User: The target is a helix-turn-helix domain-containing protein from Streptobacillus moniliformis: MEIKKIGQNLKKIRKQKNLTTVKVGELLNCSHQVISNYECNQNQLNNETLFKLAKALECSVLDFFKDEEEECDRLTVQQDTQLNKLIEFNRILFKNENIEINKNDELKMVDTFKYILFDKCKY

The starting binder: SPSYAERKAEEMERDVERAAGGRSVEALRSLPREEQKEIFGAALAKYGPNSPEALAPAHLLIYRAFGGNVDAALDLKVDVVEYVRAQ

Co-folded model of the target and the binder:
């Protein structure tokens, strides 16, 4: 369990929902400093508190445990279209030269394409 | 279309070979890293380093230069793109 990542994800989700620490504190009947301390990993989060936070933020408790790698892989529709175009061109060129790429190597290529195109994840 | 993608790759291959003094793409593996970056970088920059039309052909040529070693090819591809962006 990555406790430091939980606090970072809490802050990220709070900001995505356009909520202040004051407002979240009001929803949980605690001070904004308590919320800030959770986000900075100054206080430990137990399961009861995590479920209360998920309810207040209208998200899943599981959202607090997402990896930075997952965040790096999220693409807009426009970015996904551009990436898929690059993947298609790559497949056409490799097929034309009769080069077969296994699935693991293709995943490496796709991750590198995301980095090059969008400055996403340094894998 | 396949003919479009193939034409872009052939054009870039000719540019790479010209920059390499007539050497084939497969022969570039033995060159110092800085020369590899300059040769592939010049070709990539000509076609726009952020377009699928340039990135896919560049990747194919680098992959061929490294004898199908995917990790080595991807490592150089990143270096080439970063080199071009820094110019």
């Amino acid at each position: 369990m990555e406790i430091k990542k939980i606090g970072q994800n809490l802050k990220k989700i709070r900001k995505q929902k356009n909520l202040t620490t004051v407002k979240v504190g009001e929803l949980l009947n605690c001070s904004h400093q308590v919320i800030s301390n959770y986000e900075c990993n100054q206080n430990q989060l137990n399961n009861e508190t995590l479920f209360k936070l998920a309810k207040a933020l209208e998200c899943s408790v599981l959202d607090f445990f997402k990896d930075e790698e997952e965040e790096c892989d999220r693409l807009t529709v426009q970015q996904d279209t551009q990436l898929n175009k690059l993947i298609e061109f790559n497949r056409i060129l490799f097929k034309n030269e009769n080069i077969e790429i296994n699935k693991n190597d293709e995943l490496k290529m796709v991750d590198t394409f995301k980095y090059i195109l969008f400055d996403k994840c340094k894998y | 279309s396949p003919s479009y993608a193939e034409r872009k790759a052939e054009e870039m291959e000719r540019d790479v070979e010209r920059a390499a003094g007539g050497r084939s793409v497969e022969a570039l593996r033995s060159l110092p890293r800085e020369e590899q970056k300059e040769i592939f970088g010049a070709a990539l920059a000509k076609y726009g380093p952020n377009s699928p039309e340039a990135l896919a052909p560049a990747h194919l040529l680098i992959y061929r230069a490294f004898g199908g070693n995917v990790d080595a090819a991807l490592d150089l591809k990143v270096d080439v793109v970063e080199y071009v962006r820094a110019q």

Advisor: All structures and effects on binding here are computed predictions, not measurements.

User: What happens with alanine in place of Pro57 and serine in place of Leu60? In the binder's fourth helix, Pro57 touches target Leu93, while Leu60 lies against target Phe94 and Glu97.

Advisor: Predicted binding is much weaker, and the candidate cannot be placed reliably. Small, polar serine probably covers Phe94 poorly, though losing the proline may also matter. The starting design remains the baseline.

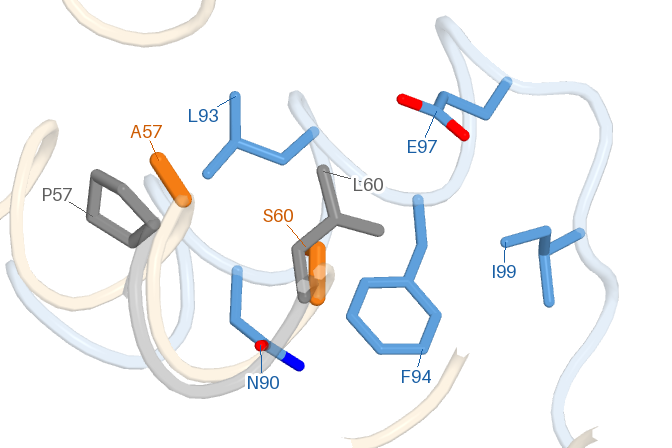
Alanine in place of Pro57 and serine in place of Leu60, overlaid on the earlier pose near target Leu93, Phe94 and Glu97, with old side chains gray, new ones orange and target residues blue. Here and below, any dashes link polar atoms that lie close in one sampled model; a bond that most other predictions lack is treated as absent in the text.

User: And glutamate in place of Val81, with phenylalanine in place of Arg85? From the fifth helix, Val81 touches target Ile116 and Arg85 hydrogen-bonds to its backbone.

Advisor: This candidate is expected to bind far more weakly. Glu81 still meets Ile116, but Phe85 finds no lasting partner. A charge beside a hydrophobic residue and a lost hydrogen bond are both plausible costs.

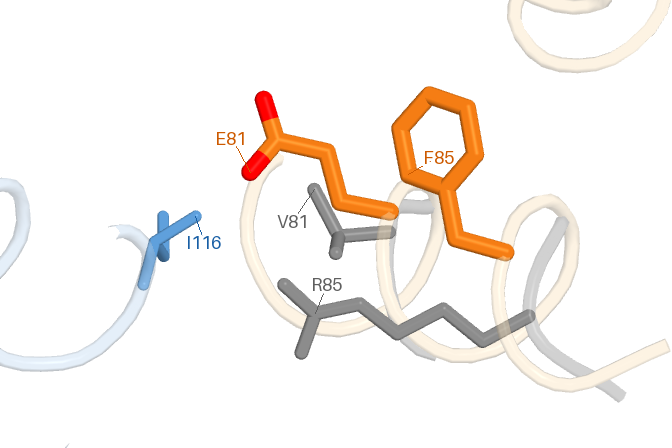
Glutamate in place of Val81 and phenylalanine in place of Arg85 near target Ile116, with the old binder overlaid on the new pose.

User: What about glutamate in place of both Ala56 and Asp71? Ala56 rests on target Phe89, and Asp71 forms a salt bridge with target Lys108.

Advisor: Modelled binding weakens sharply, leaving no dependable pose. Glu71 preserves the negative charge, so the likelier problem is Glu56, which brings bulk and charge to a largely hydrophobic patch.

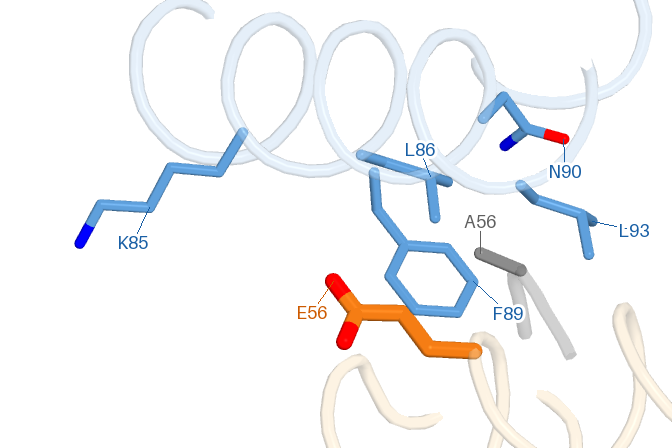
Glutamate in place of Ala56, with target Leu86, Phe89 and Leu93.

User: Suppose we put isoleucine in place of Glu53, which touches target Phe89, and glutamine in place of Leu60, beside target Phe94 and Glu97.

Advisor: The prediction is much weaker binding, with an uncertain placement. Like serine, glutamine makes position 60 polar, which may suit Phe94 badly. The isoleucine's share is unknown.

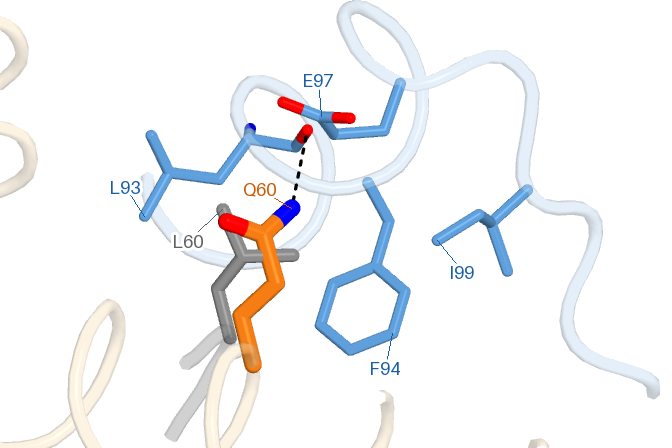
Glutamine in place of Leu60, with target Leu93, Phe94 and Glu97.

User: How about arginine in place of Lys77 and valine in place of Arg85? Lys77 lies along target Phe113 and Ile116, and Arg85 bonds to that isoleucine's backbone.

Advisor: Binding is predicted to be far weaker. Arg77 keeps the lysine's partners and adds target Thr112, whereas Val85 only grazes target Cys121. Valine's side chain cannot donate a hydrogen bond, which may explain the decline.

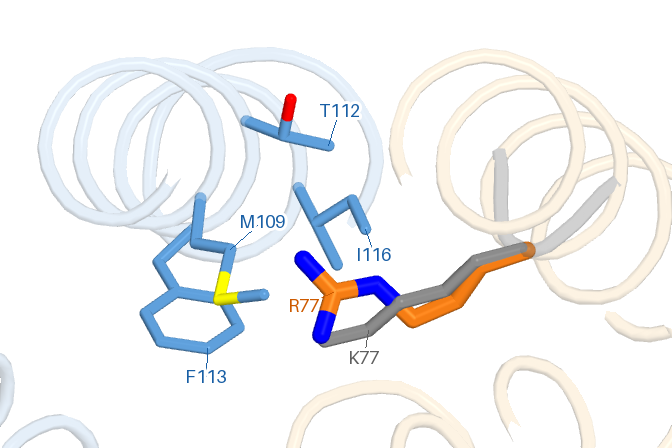
Arginine in place of Lys77, with target Thr112, Phe113 and Ile116.

User: What of phenylalanine in place of Tyr63 and asparagine in place of Val81? Tyr63 contacts target Phe94, Ile99 and Ile101, while Val81 contacts target Ile116.

Advisor: Computed binding comes out much weaker. Phe63 retains Phe94 and Ile99 but loses Ile101, and Asn81 stays against Ile116. Either the missing hydroxyl or a polar amide on a hydrophobic surface could be responsible.

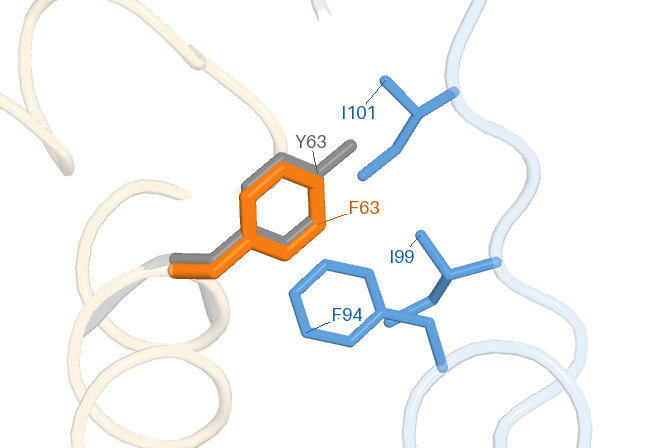
Phenylalanine in place of Tyr63, with target Phe94, Ile99 and Ile101.

User: What do phenylalanine in place of His59 and alanine in place of Leu74 do? His59 touches target Phe94, Met109 and Phe113, and Leu74 touches target Lys108, Met109 and Thr112.

Advisor: Predicted binding is stronger, and this candidate becomes the baseline. Phe59 meets Met109, Thr112 and Phe113, while Ala74 keeps only Thr112. A nonpolar ring probably suits this patch better than histidine, and alanine may leave it room, but neither substitution is tested alone.

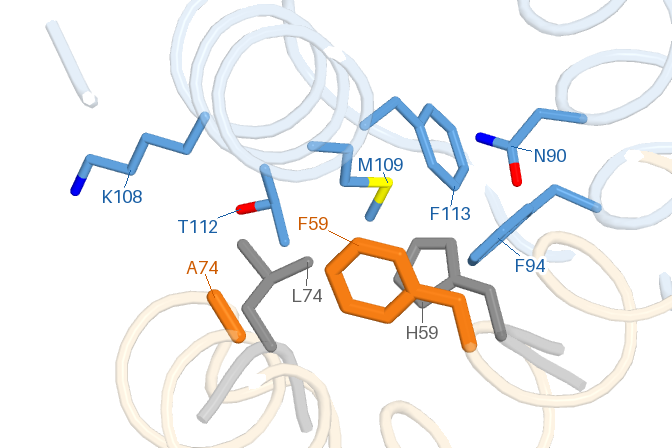
Phenylalanine in place of His59 and alanine in place of Leu74, with target Met109, Thr112 and Phe113.

User: And leucine in place of Tyr63, plus alanine in place of Val70? Tyr63 now touches target Phe94 and Met109, and Val70 sits against target Asp105, Lys108 and Met109.

Advisor: Expected binding is far weaker than the baseline's, and no trustworthy pose emerges. Both side chains shrink, perhaps leaving the area around Met109 underfilled.

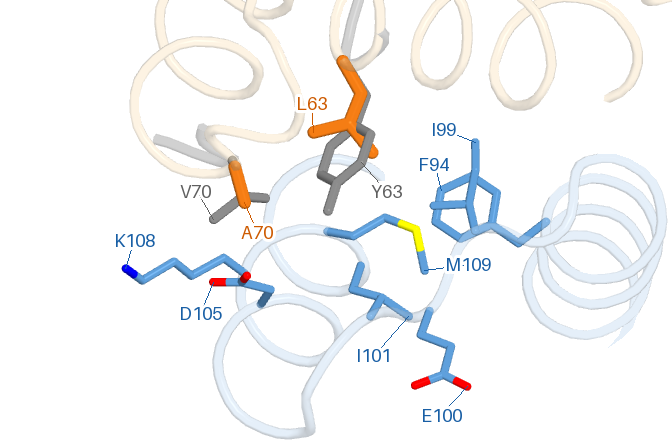
Leucine in place of Tyr63 and alanine in place of Val70, with target Phe94, Asp105, Lys108 and Met109.

User: How does the binder fare with glycine in place of Ala56 and isoleucine in place of Val70? Ala56 contacts target Phe89 and Asn90, and Val70 contacts target Asp105, Lys108 and Met109.

Advisor: Its predicted binding becomes much weaker. Gly56 merely brushes the target, and Ile70 loses Met109 despite being larger. Glycine removes a packing methyl group and tends to destabilize helices, so it plausibly contributes.

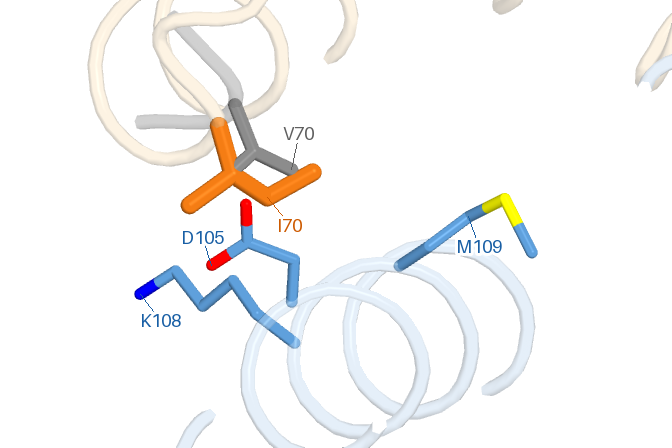
Isoleucine in place of Val70, with target Asp105, Lys108 and Met109.

User: What about valine in place of Glu53 and tryptophan in place of Val70? Glu53 now just skims target Phe89, and Val70 meets target Asp105, Lys108 and Met109.

Advisor: Weaker binding is predicted. Both new residues keep the old partners, so their contacts do not explain it. The large ring may shift the fit, since binder Ala56 loses target Asn90 and binder Tyr63 trades target Met109 for Ile99.

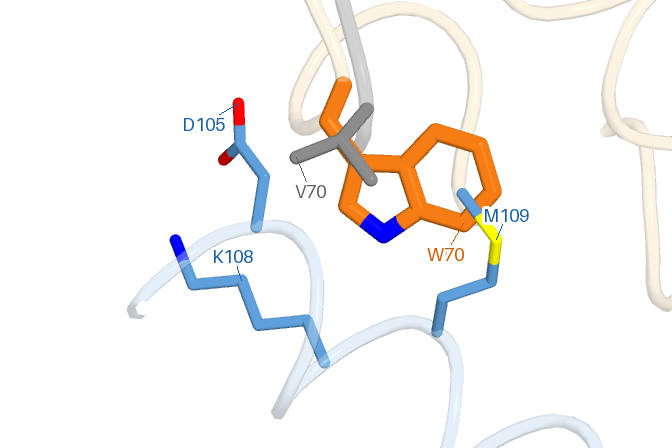
Tryptophan in place of Val70, with target Asp105, Lys108 and Met109.

User: Take glycine in place of Ala56, by target Phe89 and Asn90, with isoleucine in place of Phe59, by target Met109, Thr112 and Phe113.

Advisor: That pairing is modelled to bind far more weakly, without a convincing pose. Isoleucine is hydrophobic but lacks a flat ring, so shape may count at position 59. Glycine, however, could account for the loss itself.

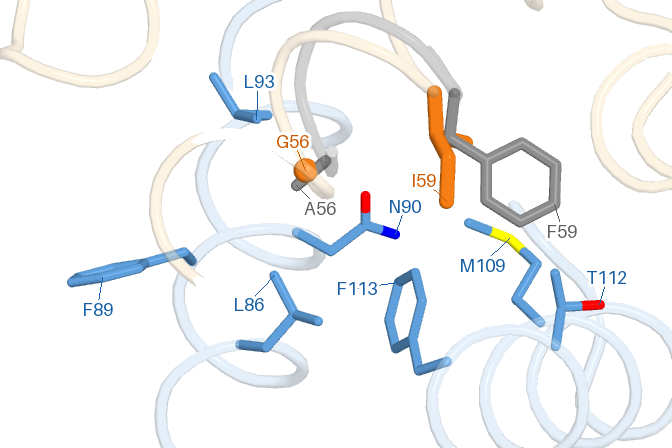
Isoleucine in place of Phe59 and glycine in place of Ala56, with target Phe89, Asn90, Met109 and Phe113.

User: What follows from isoleucine in place of Tyr63 and aspartate in place of Glu82? Tyr63 rests on target Phe94 and Met109, while Glu82 has only slight contact with target Tyr115.

Advisor: Much weaker predicted binding follows, and the binder's position is unclear. Isoleucine, like leucine, may be unable to match tyrosine's reach, and the shorter aspartate may fall short of Tyr115.

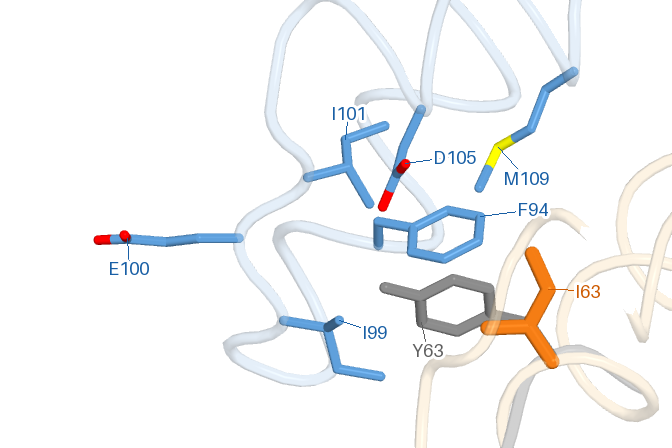
Isoleucine in place of Tyr63, overlaid on the earlier pose near target Phe94, Ile99 and Met109.

User: And valine in place of Ala9, with phenylalanine in place of Ala56? Ala9, in the first helix, grazes target Leu93, and Ala56 touches target Phe89 and Asn90.

Advisor: Computed binding is far weaker. Val9 only brushes target Leu93 and Glu97. Phe56 adds target Leu86 and Phe113, but binder Lys8 and Pro57 lose Phe89. The ring may disturb a close fit even as it gains neighbors.

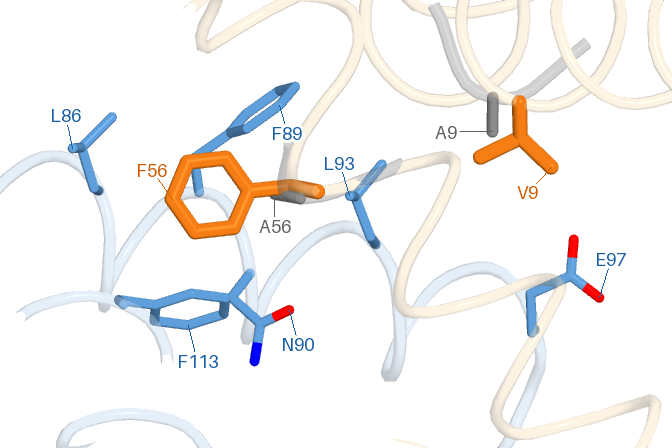
Phenylalanine in place of Ala56 and valine in place of Ala9, with target Leu86, Phe89, Leu93 and Phe113.

User: What if phenylalanine in place of Ala56 comes with alanine in place of Pro52? Ala56 lies against target Phe89 and Asn90, and Pro52 lightly touches target Leu86 and Leu117.

Advisor: Again the prediction is much weaker binding, now without a reliable pose. Larger and smaller residues at 56 both accompany losses, suggesting that alanine is about the size that fits, though each comes with another substitution.

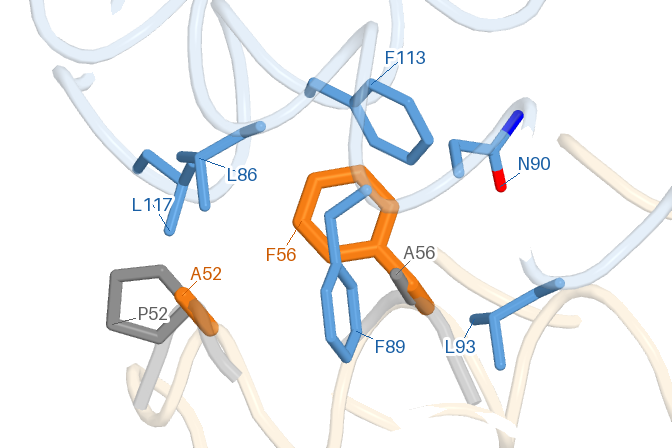
Phenylalanine in place of Ala56 and alanine in place of Pro52, with target Leu86, Phe89 and Leu117.

User: How about methionine in place of Leu60 and asparagine in place of Tyr63? Leu60 contacts target Leu93, Phe94 and Glu97, and Tyr63 contacts target Phe94 and Met109.

Advisor: Expected binding turns far weaker. Met60 loses Phe94, and Asn63 hardly reaches Phe94 or Met109. Together they probably leave Phe94 poorly covered.

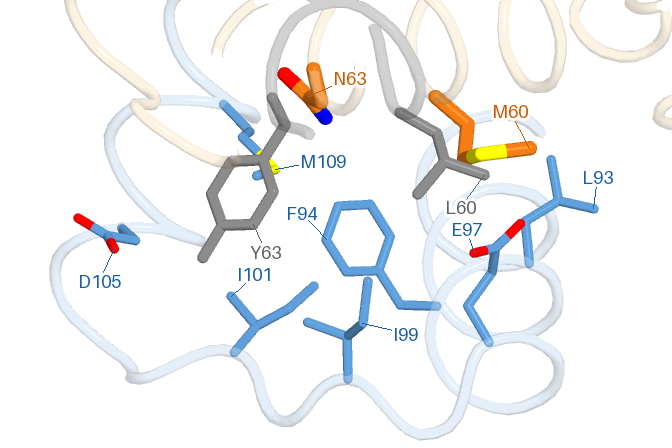
Methionine in place of Leu60 and asparagine in place of Tyr63, with target Leu93, Phe94, Glu97 and Met109.

User: What about threonine in place of Ser3 and phenylalanine in place of Lys77? Ser3 skims target Asn96, and Lys77 now touches only target Ile116.

Advisor: The candidate is predicted to bind more strongly, and both substitutions join the baseline. Phe77 spreads across target Thr112, Phe113 and Ile116, while Thr3 makes no persistent contact. Arginine reaches those same residues in an earlier candidate, so the ring's nonpolar character may be what helps, although its effect is not isolated.

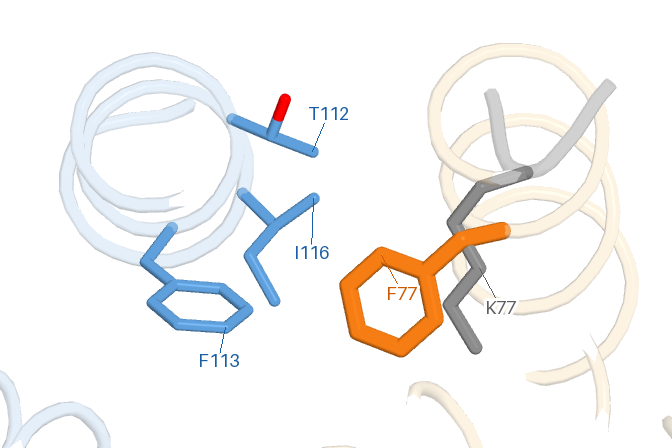
Phenylalanine in place of Lys77, with target Thr112, Phe113 and Ile116.

User: And arginine in place of Phe59, with leucine in place of Arg85? Phe59 now meets target Phe94, Met109 and Phe113, and Arg85 hydrogen-bonds to the backbone of target Ile116.

Advisor: Modelled binding is much weaker, and the pose is unresolved. Arginine would bring a charge among hydrophobic residues, and leucine's side chain cannot make the hydrogen bond. Either could be costly.

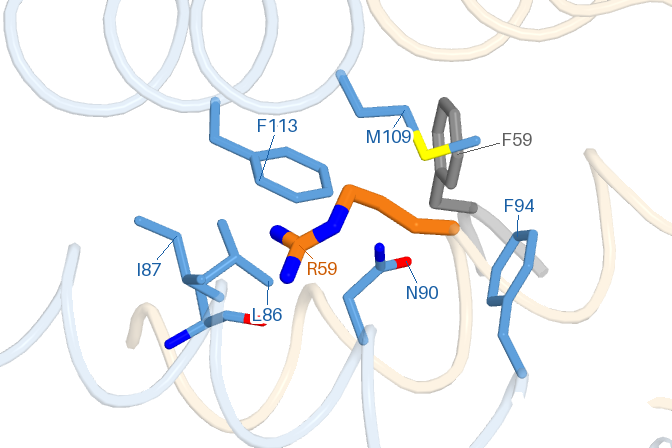
Arginine in place of Phe59, overlaid on the earlier pose near target Phe94, Met109 and Phe113.

User: What happens with aspartate in place of Glu34 and leucine in place of Pro52? Glu34, in the third helix, has no regular target partner, while Pro52 touches target Gln82, Lys85, Leu86 and Phe89.

Advisor: Predicted binding is essentially unchanged, so the baseline stays. Asp34 also lacks a partner, and Leu52 keeps only Gln82 and Lys85. Binder Tyr4 and Lys8 pick up Phe89, perhaps compensating.

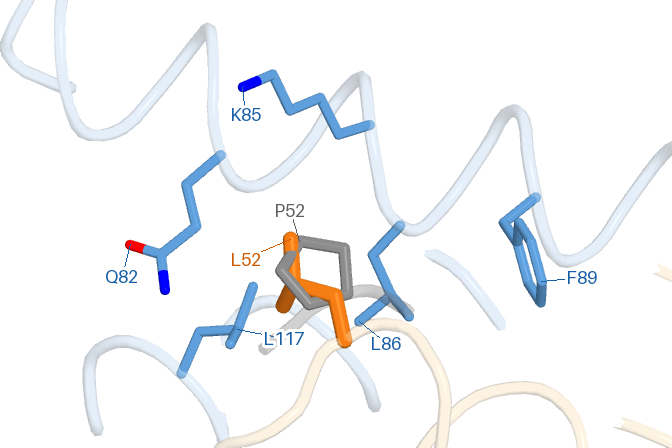
Leucine in place of Pro52, with target Gln82, Lys85, Leu86 and Phe89.

User: Which design is best overall?

Advisor: The one carrying Thr3, Phe59, Ala74 and Phe77. Its predicted binding is far stronger than the starting design's, and its interface is modelled with confidence: SPTYAERKAEEMERDVERAAGGRSVEALRSLPREEQKEIFGAALAKYGPNSPEALAPAFLLIYRAFGGNVDAAADLFVDVVEYVRAQ

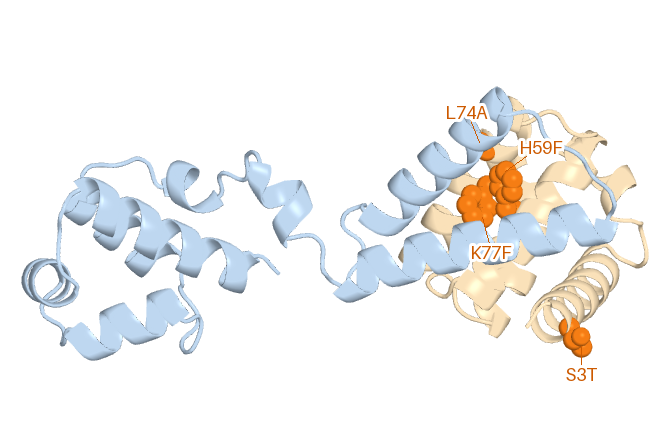
The whole final complex, with the target pale blue, the binder pale orange and side chains that differ from the start as orange spheres.

User: What does this target want from a binder?

Advisor: The predictions favor hydrophobic coverage of the target's Phe89, Leu93, Phe94, Met109, Phe113 and Ile116, mainly by the binder's fourth and fifth helices. On the binder, that means phenylalanine at 59 and 77, leucine at 60 and tyrosine at 63, with compact residues around them: alanine at 56 and 74, valine at 70 and 81.

Polar contacts border this patch. Binder Arg64 and Asp71 form salt bridges with target Glu97 and Lys108, while binder Glu82 and Arg85 hydrogen-bond to target Tyr115 and the Ile116 backbone. Every candidate replacing Arg85 with a nonpolar residue is predicted to bind far more weakly.

The predictions also argue against resizing 56 or 70, replacing Tyr63, or putting polar or charged side chains at 59, 60 or 81. Positions 34 and 52 appear to allow some variation. Because all substitutions come in pairs, each preference for a single position remains an inference.